# Mutating a nanobody against a DUF4440 domain-containing protein

Target, a DUF4440 domain-containing protein or one domain of it: MTDAIKKLFEEYEKAFNALEVEKQVALFAEHFISAGPLGSIALGRDEFARMAGKAAQFYRSVGQTSVKILRMDETAISGEYSMVKVRWGATFAKTGNKLIEFDVTYFIQKTGPEPKIIMFIAHQDEERAMKELGLLG

Starting nanobody (VHH): EVQLQASGGGLVQAGGSLRLSCAASRSLFGLFLMGWYRQAPGKQRELVASIFLNGSKYYPDSVKGRFAISRDNAENTVYLQMNSLKPEDTAVYYCNTADILNISFWGQGTQVTVSS

Predicted complex (target, then binder):
């Protein structure tokens, strides 16, 4: 694990846990790709900030109590790029603080003064999420 | 309360049409993207349509040209229009929403049965 990558995800964890959208967004490149089970889309930083703001409102409404990185594995692709697999764990008051786990793979560009996320792929978490979110609908 | 409610399923003859609805609470509707999955007995769940907050849409080849997803922001509802239905489209259909971090939220399914 390179120190720059470790620092990036420590900052992301702090910002996510505190629902500090501007700090989360600052860790991303000006343009990046969001991908997941429902498809992919290219986003700009401003679009991401608006979407992350809506997600933060939702997390507050369900009482987010904790967000932590449970596991993180870096694979260097080259001197300029790394792939980082992360397992997140989150708890919410409305789910009785049951641990909700989800996996995301990030692609990091290391060529600038600070490393930036240029792409992420959310893994599928359908069956676990359905059971844990039954209280939400 | 936060919830997703899928409806509109039923029995239809091959070649027919159905329109599924997914009503979402306000806090779920505007997250990031919404979609429809289906699951036939003994098969894995598969994506059949998705729509992003910016209006971009995705369909797999198996339904492209026959299914159309749309959203109604005033009613917090996403629709799946299914045309030219085939017996192979028989499944339980589920709506789903995900935020930008891809935490997924699912509704109860609605049964679609296409008879020959």
């Amino acid at each position: 694990m390179t120190d720059a990558i470790k620092k990036l995800f420590e900052e992301y964890e702090k910002a996510f846990n505190a629902l500090e959208v501007e700090k989360q967004v600052a860790l991303f490149a000006e343009h990046f790709i969001s991908a997941g089970p429902l498809g992919s889309i290219a986003l700009g930083r401003d679009e991401f900030a608006r979407m992350a703001g809506k997600a933060a409102q939702f997390y507050r409404s369900v009482g987010q109590t904790s967000v932590k990185i449970l596991r993180m594995d870096e694979t260097a692709i080259s001197g300029e790029y790394s792939m980082v697999k992360v397992r997140w764990g989150a708890t919410f008051a409305k789910t009785g603080n049951k641990l909700i786990e989800f996996d995301v793979t990030y692609f990091i560009q290391k060529t600038g003064p600070e490393p930036k996320i240029i792409m992420f792929i959310a893994h599928q978490d359908e069956e676990r999420a359905m059971k844990e979110l039954g209280l939400l609908g | 309360e936060v919830q997703l409610q899928a409806s509109g399923g039923g029995l239809v003859q091959a070649g027919g049409s159905l329109r599924l609805s997914c009503a979402a609470s306000r806090s779920l509707f505007g997250l990031f993207l919404m979609g429809w999955y289906r699951q036939a007995p003994g098969k894995q769940r598969e994506l059949v349509a998705s729509i992003f907050l910016n209006g971009s849409k995705y369909y797999p080849d198996s339904v492209k040209g026959r299914f159309a997803i749309s959203r109604d922001n005033a009613e917090n509802t996403v629709y799946l229009q299914m045309n030219s239905l085939k017996p192979e489209d028989t499944a339980v259909y589920y709506c789903n929403t995900a935020d930008i971090l891809n935490i997924s939220f699912w509704g109860q399914g609605t049964q679609v049965t296409v008879s020959s």

The target site combines helices bearing F16, F48, M51 and F58, strands bearing I41, L43, W88 and F102, and a loop running from P37 to G39. Numbering is sequential along each chain, not an antibody scheme.

All structures and binding outcomes here are computed, not measured. Mutations are always in the binder, and each candidate is made from and compared with the incumbent, the best design so far.

## D99N

Problem: Would D99N bind the target better or worse than the starting design?

Solution: Worse, by prediction, so the start stays. In CDR3, D99 rests against target A55 and hydrogen-bonds to target Y59. Asparagine keeps the size but drops the charge, which may weaken that bond. The variant has no reliable pose to confirm this.

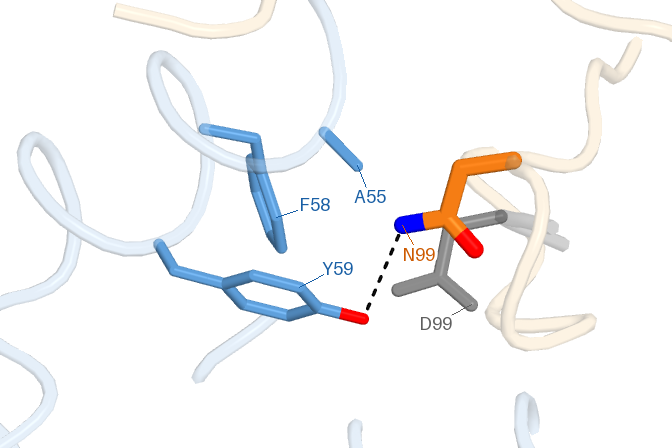
D99N near target A55, F58 and Y59, with the old side chain gray, the new one orange and target residues blue. In every panel, a dashed line is a polar contact in that particular model; the text counts only contacts that most of the models share.

## F52P/F105M

Problem: Is F52P/F105M worse at binding than the incumbent?

Solution: Yes, it is predicted to be worse and is dropped. F52 in CDR2 covers target G39, S40 and I41, while F105 in CDR3 meets target F58 and L133. Both aromatic rings go, and proline may distort CDR2, but with no dependable pose neither mutation can be singled out.

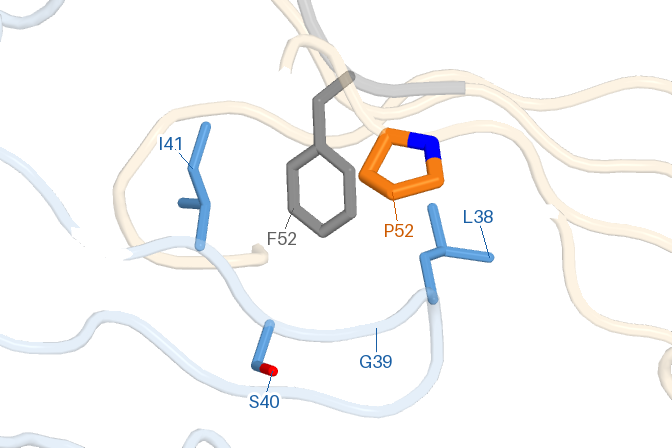
F52P beside target L38, G39, S40 and I41.

## S56R/N96V

Problem: Is S56R/N96V positive, negative or null for affinity?

Solution: Positive, the prediction says, and it becomes the incumbent. In CDR2, S56 only grazes target I41; the longer arginine lies against it and hydrogen-bonds to the backbone of target S40. In CDR3, valine turns a marginal contact with target L38 into nonpolar packing. Either could explain the gain, which comes despite binder Y37 losing its contacts with target E126.

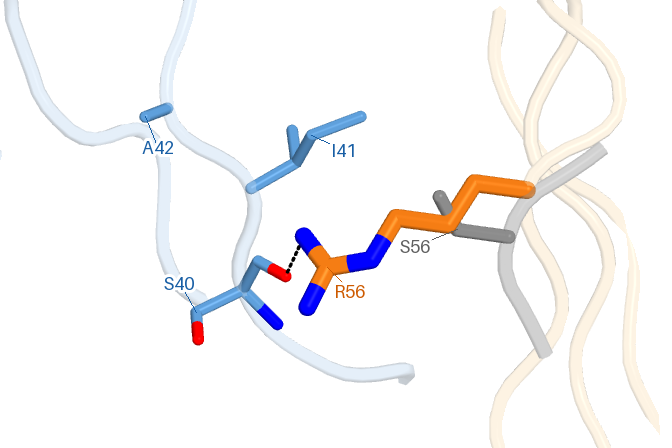
S56R beside target S40, I41 and A42.

## L33A/I100L/I103G

Problem: What does L33A/I100L/I103G do to target engagement?

Solution: Much stronger engagement is predicted, and all three mutations carry forward. In CDR1, A33 keeps leucine's contact with target L38. In CDR3, L100 retains target F48 and A52 and trades M51 for F16, while G103 gives up isoleucine's packing against target Y59 and F102.

The pose shifts, and binder L101 gains target Y12, V67 and W88, though a few contacts elsewhere disappear. Less bulk may let CDR3 settle into this hydrophobic pocket, but no mutation is tested alone.

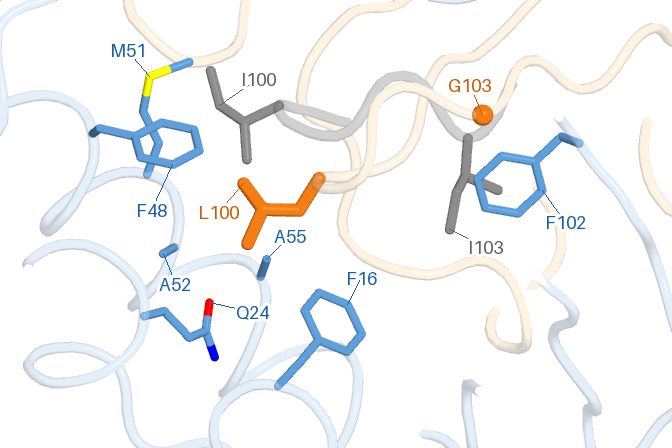
I100L and I103G among target F16, F48, M51, A52 and F102.

## G30A

Problem: How does G30A alter recognition of the target?

Solution: Predicted recognition is essentially unchanged, so the incumbent stays. G30 in CDR1 brushes target A55 and F58, and alanine makes no consistent contact. The added methyl apparently finds nothing to grip.

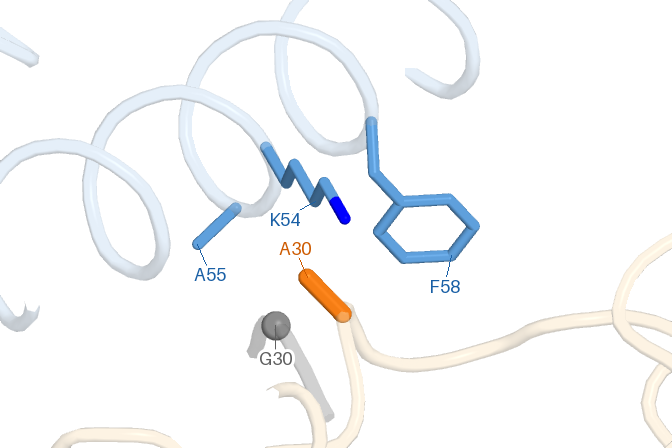
G30A near target K54, A55 and F58.

## L28I/G35S

Problem: Would L28I/G35S bind better or worse than the incumbent?

Solution: Far worse in the prediction, and it is set aside. Both CDR1 positions make only light contact, L28 with target F58 and F92, and G35 with target L38. No trustworthy pose emerges, and such faint contacts do not explain the loss. Branching near the backbone at 28, or a side chain at 35, might disturb the binder's own shape.

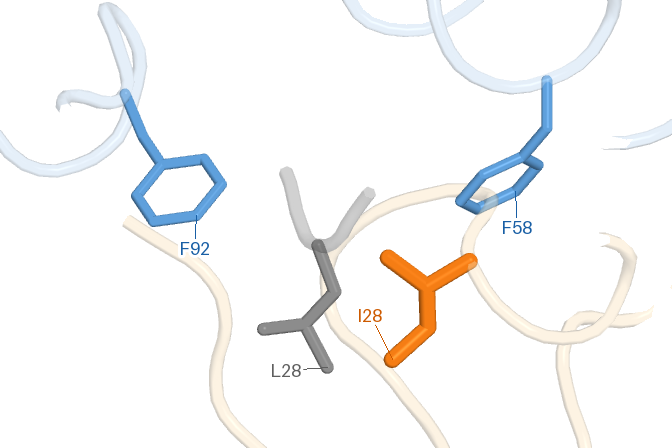
L28I near target F58 and F92, with the variant laid onto the earlier design's pose.

## F32D/N54Y

Problem: Is F32D/N54Y a poorer binder than the incumbent?

Solution: Yes, it is predicted to be far poorer and is discarded. F32 in CDR1 sits against target S34, L43 and M51; N54 in CDR2 hydrogen-bonds to target E47 and touches M51. The variant cannot be placed with confidence. Plausibly, a charge suits the largely nonpolar patch badly, or tyrosine is too bulky to replace the bonding amide.

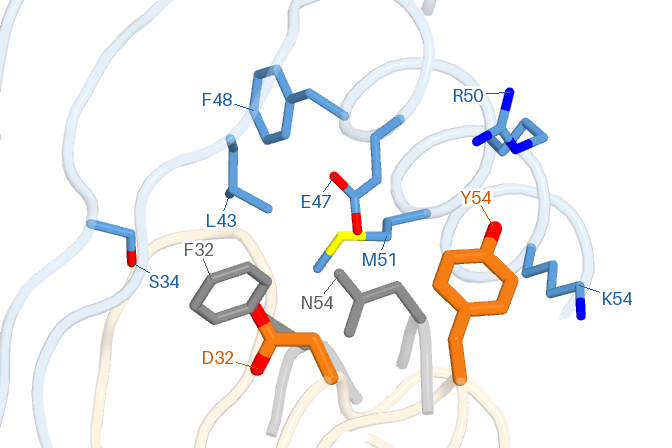
F32D and N54Y near target S34, L43, E47 and M51.

## L53R/R56S

Problem: Does L53R/R56S rate as positive, negative or null for affinity?

Solution: Strongly negative, as computed, so the incumbent holds. In CDR2, L53 leans on target M51 and K54, and R56 on target I41. Arginine at 53 could repel that lysine, while serine at 56 restores a side chain that scarcely reached I41. The pose is too uncertain to separate these explanations.

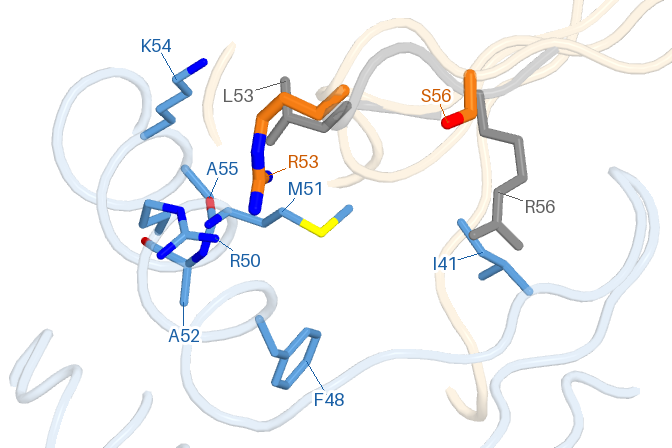
L53R and R56S near target I41, M51 and K54, with the variant laid onto the earlier design's pose.

## L28I/L101I

Problem: What follows from L28I/L101I for target engagement?

Solution: Much weaker engagement is predicted, and neither mutation is kept. L101 in CDR3 reaches target Y12, F16, V67, W88 and F102; isoleucine retains only F16 and F102. Binder N102 also loses its hydrogen bond to target S34, although I28 and L31 in CDR1 now press on target F58. Isoleucine's earlier branch may fill the pocket less well, but L28I could share responsibility.

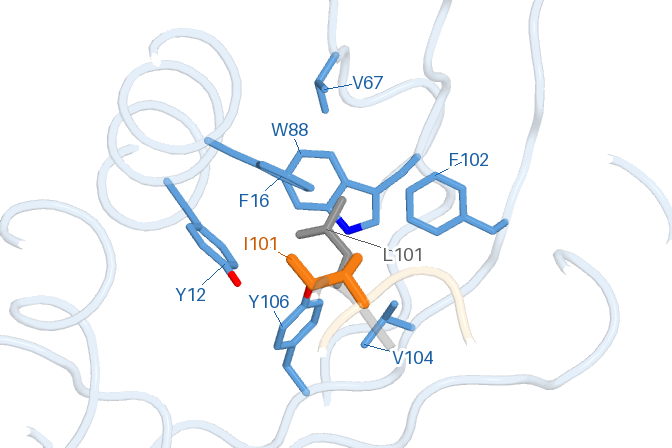
L101I among target Y12, F16, V67, W88 and F102.

## N102G

Problem: How does N102G change the way the binder recognises the target?

Solution: Predicted recognition improves, making this the incumbent. In CDR3, N102 hydrogen-bonds to target S34 and the A35 backbone and contacts F120 and A122. Glycine merely skims target F102, V104 and A122, and binder L100 loses target F16.

Contacts alone do not explain the improvement. Glycine may relieve loop strain or avoid the cost of burying a polar amide.

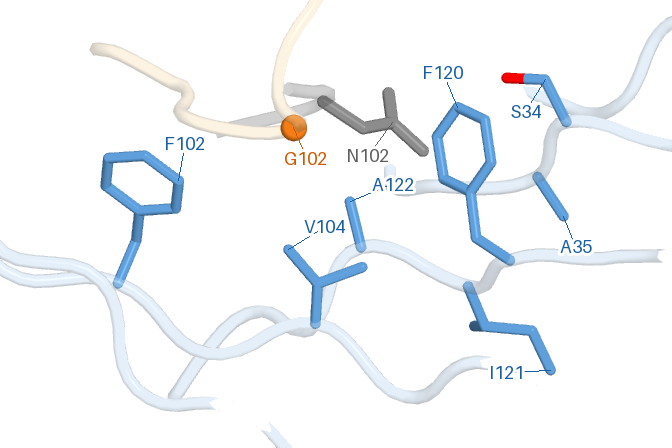
N102G near target S34, A35, F102, V104, F120 and A122.

## L31F

Problem: Would L31F bind better or worse than the incumbent?

Solution: Neither; predicted binding is about the same, and leucine stays. Both side chains at this CDR1 position lie against target F58. That contact seems to accept either hydrophobic shape without rewarding a ring.

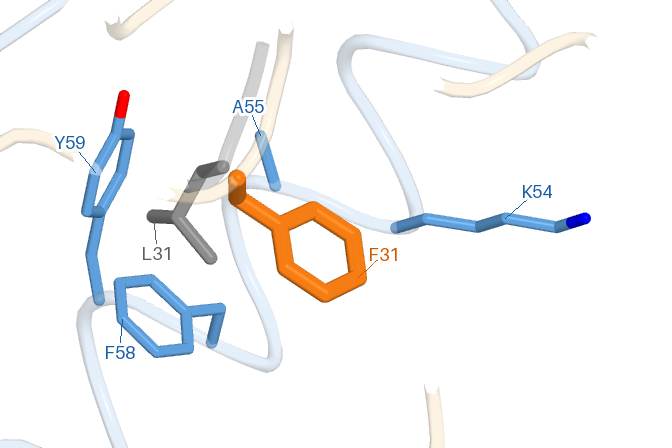
L31F near target K54, A55, F58 and Y59.

## D99N in the remodelled CDR3

Problem: Is D99N worse at binding than the present incumbent?

Solution: No, the two are predicted to be comparable, and D99 remains. Aspartate now only grazes target Y59, and asparagine grazes Y59 and F102. In the starting design, D99 hydrogen-bonded to Y59 and this mutation hurt. With that bond absent, the charge appears to matter little.

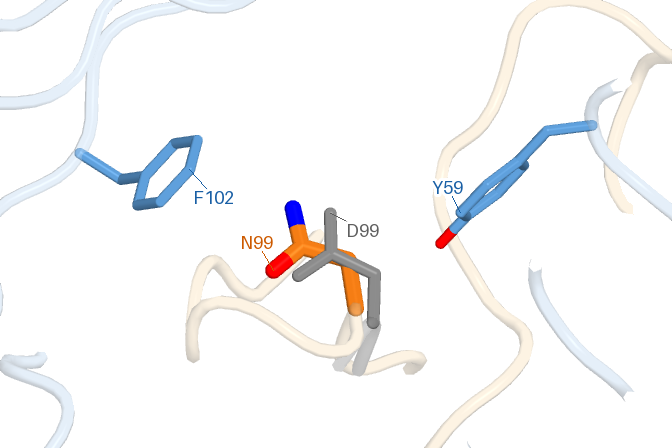
D99N near target Y59 and F102.

## F29S/T97V

Problem: Is F29S/T97V positive, negative or null for affinity?

Solution: Null, as modelled, so it is not adopted. In CDR1, F29 contacts target I100, whereas serine meets target F58, and binder L28 loses target F92. In CDR3, threonine and valine both just brush target L38. These contacts seem exchangeable, though opposing effects could cancel.

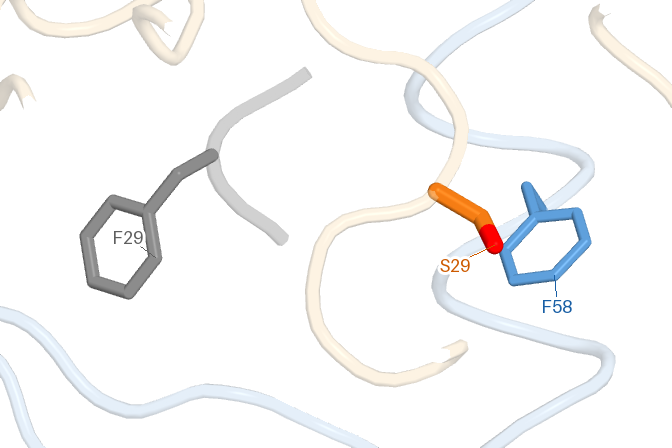
F29S near target F58, with the old binder laid onto the new pose.

## F32N

Problem: What is the consequence of F32N for target engagement?

Solution: Engagement is predicted to weaken, so F32 stays. This CDR1 ring spans target S34, I41, L43 and M51, whereas asparagine makes only faint contact with S34 and M51. This lone mutation suggests that the patch needs a large nonpolar side chain.

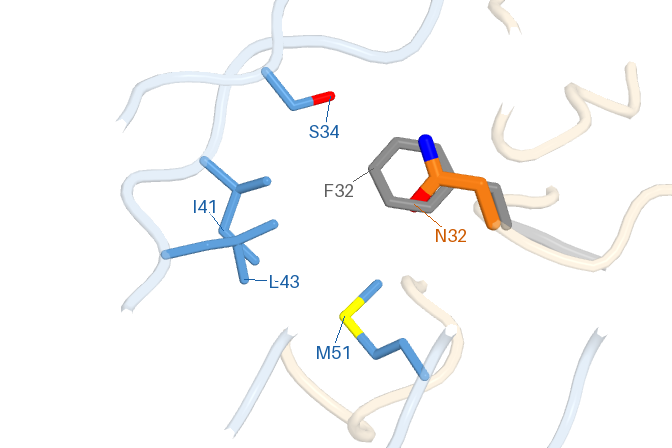
F32N beside target S34, I41, L43 and M51.

## L28I/A33P/N54G

Problem: How does L28I/A33P/N54G affect recognition?

Solution: Predicted recognition worsens greatly, and the incumbent stands. In CDR1, position 28 moves from target F92 to F58, and proline at 33 still meets target L38. In CDR2, glycine loses the hydrogen bond from N54 to target E47 and the contact with M51.

The pose shifts, with binder F32 leaving target S34, L43 and M51 for A55. That displacement may be costly, but any of the mutations could cause it.

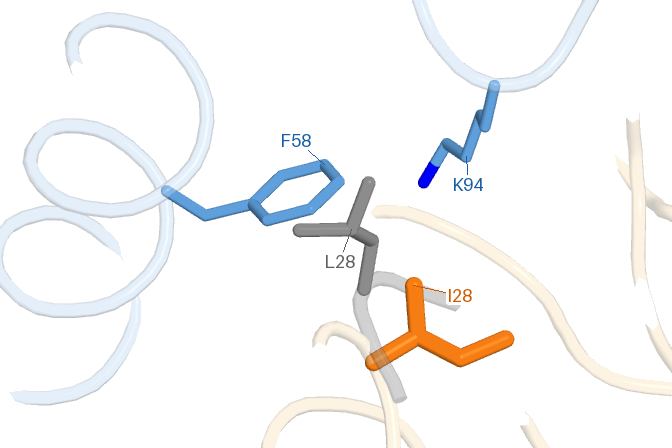
L28I near target F58 and K94, with the old binder laid onto the new pose.

## F32A/D99Y/G102A

Problem: Would F32A/D99Y/G102A bind better or worse than the incumbent?

Solution: Far worse, by prediction, and it is not kept. Alanine at 32 leaves only a trace of contact with target M51. In CDR3, tyrosine at 99 reaches target F58, while alanine at 102, like glycine, makes only glancing contacts. The pose moves, and binder N54 loses its packing against target E47 and M51. Removing the F32 ring probably contributes, given F32N, but the other mutations may too.

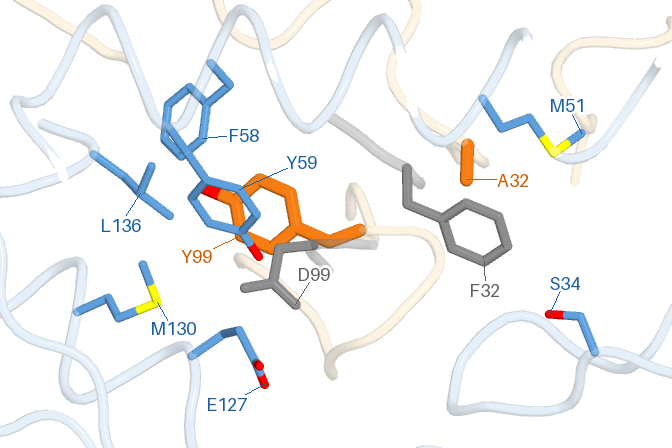
F32A and D99Y near target S34, M51, F58 and Y59.

## What this target wants from a binder

The best design carries L33A/S56R/N96V/I100L/I103G/N102G. It is predicted to bind far better than the start, with a confidently modelled interface.

Final sequence: EVQLQASGGGLVQAGGSLRLSCAASRSLFGLFAMGWYRQAPGKQRELVASIFLNGRKYYPDSVKGRFAISRDNAENTVYLQMNSLKPEDTAVYYCVTADLLGGSFWGQGTQVTVSS

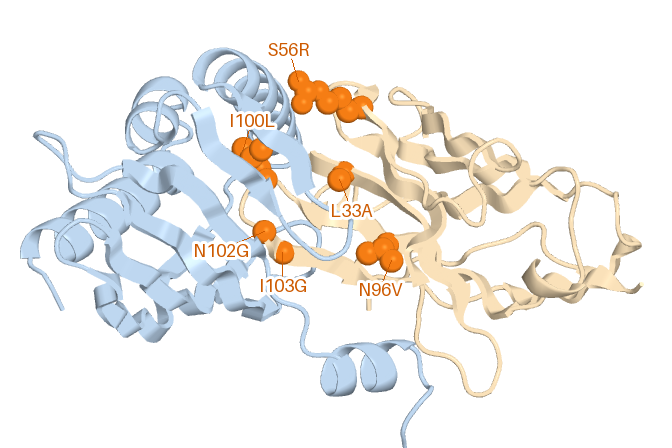
The final complex, with the target pale blue, the binder pale orange and side chains that differ from the start as orange spheres.

The predictions favor a hydrophobic CDR3 tip followed by glycines at 102 and 103. Binder L100 meets target F48 and A52, while L101 fills the pocket of target Y12, F16, V67, W88 and F102. They also favor a large nonpolar residue at 32, against target I41, L43 and M51. Of these preferences, only those at 32 and 102 rest on single mutations.

Around target L38, the favored arrangement is small A33, nonpolar L47 and V96, and a backbone hydrogen bond from S50. In CDR2, F52 and the long R56 cover target I41, with R56 now bonding to the target A42 backbone. Nonpolar L53 rests on target M51 and K54, and the N54 amide bonds to target E47. From the framework, Y37 bonds to the target P37 backbone and R45 forms a salt bridge with target E126.

Positions 29, 30, 31, 97 and, in the remodelled loop, 99 tolerate some change without predicted gain. The predictions argue against small or polar replacements at 32 and asparagine at 102. They also counsel caution with isoleucine at 28 or 101, proline at 33 or 52, arginine at 53 and replacing N54, although each of these fares poorly only in combination with other mutations.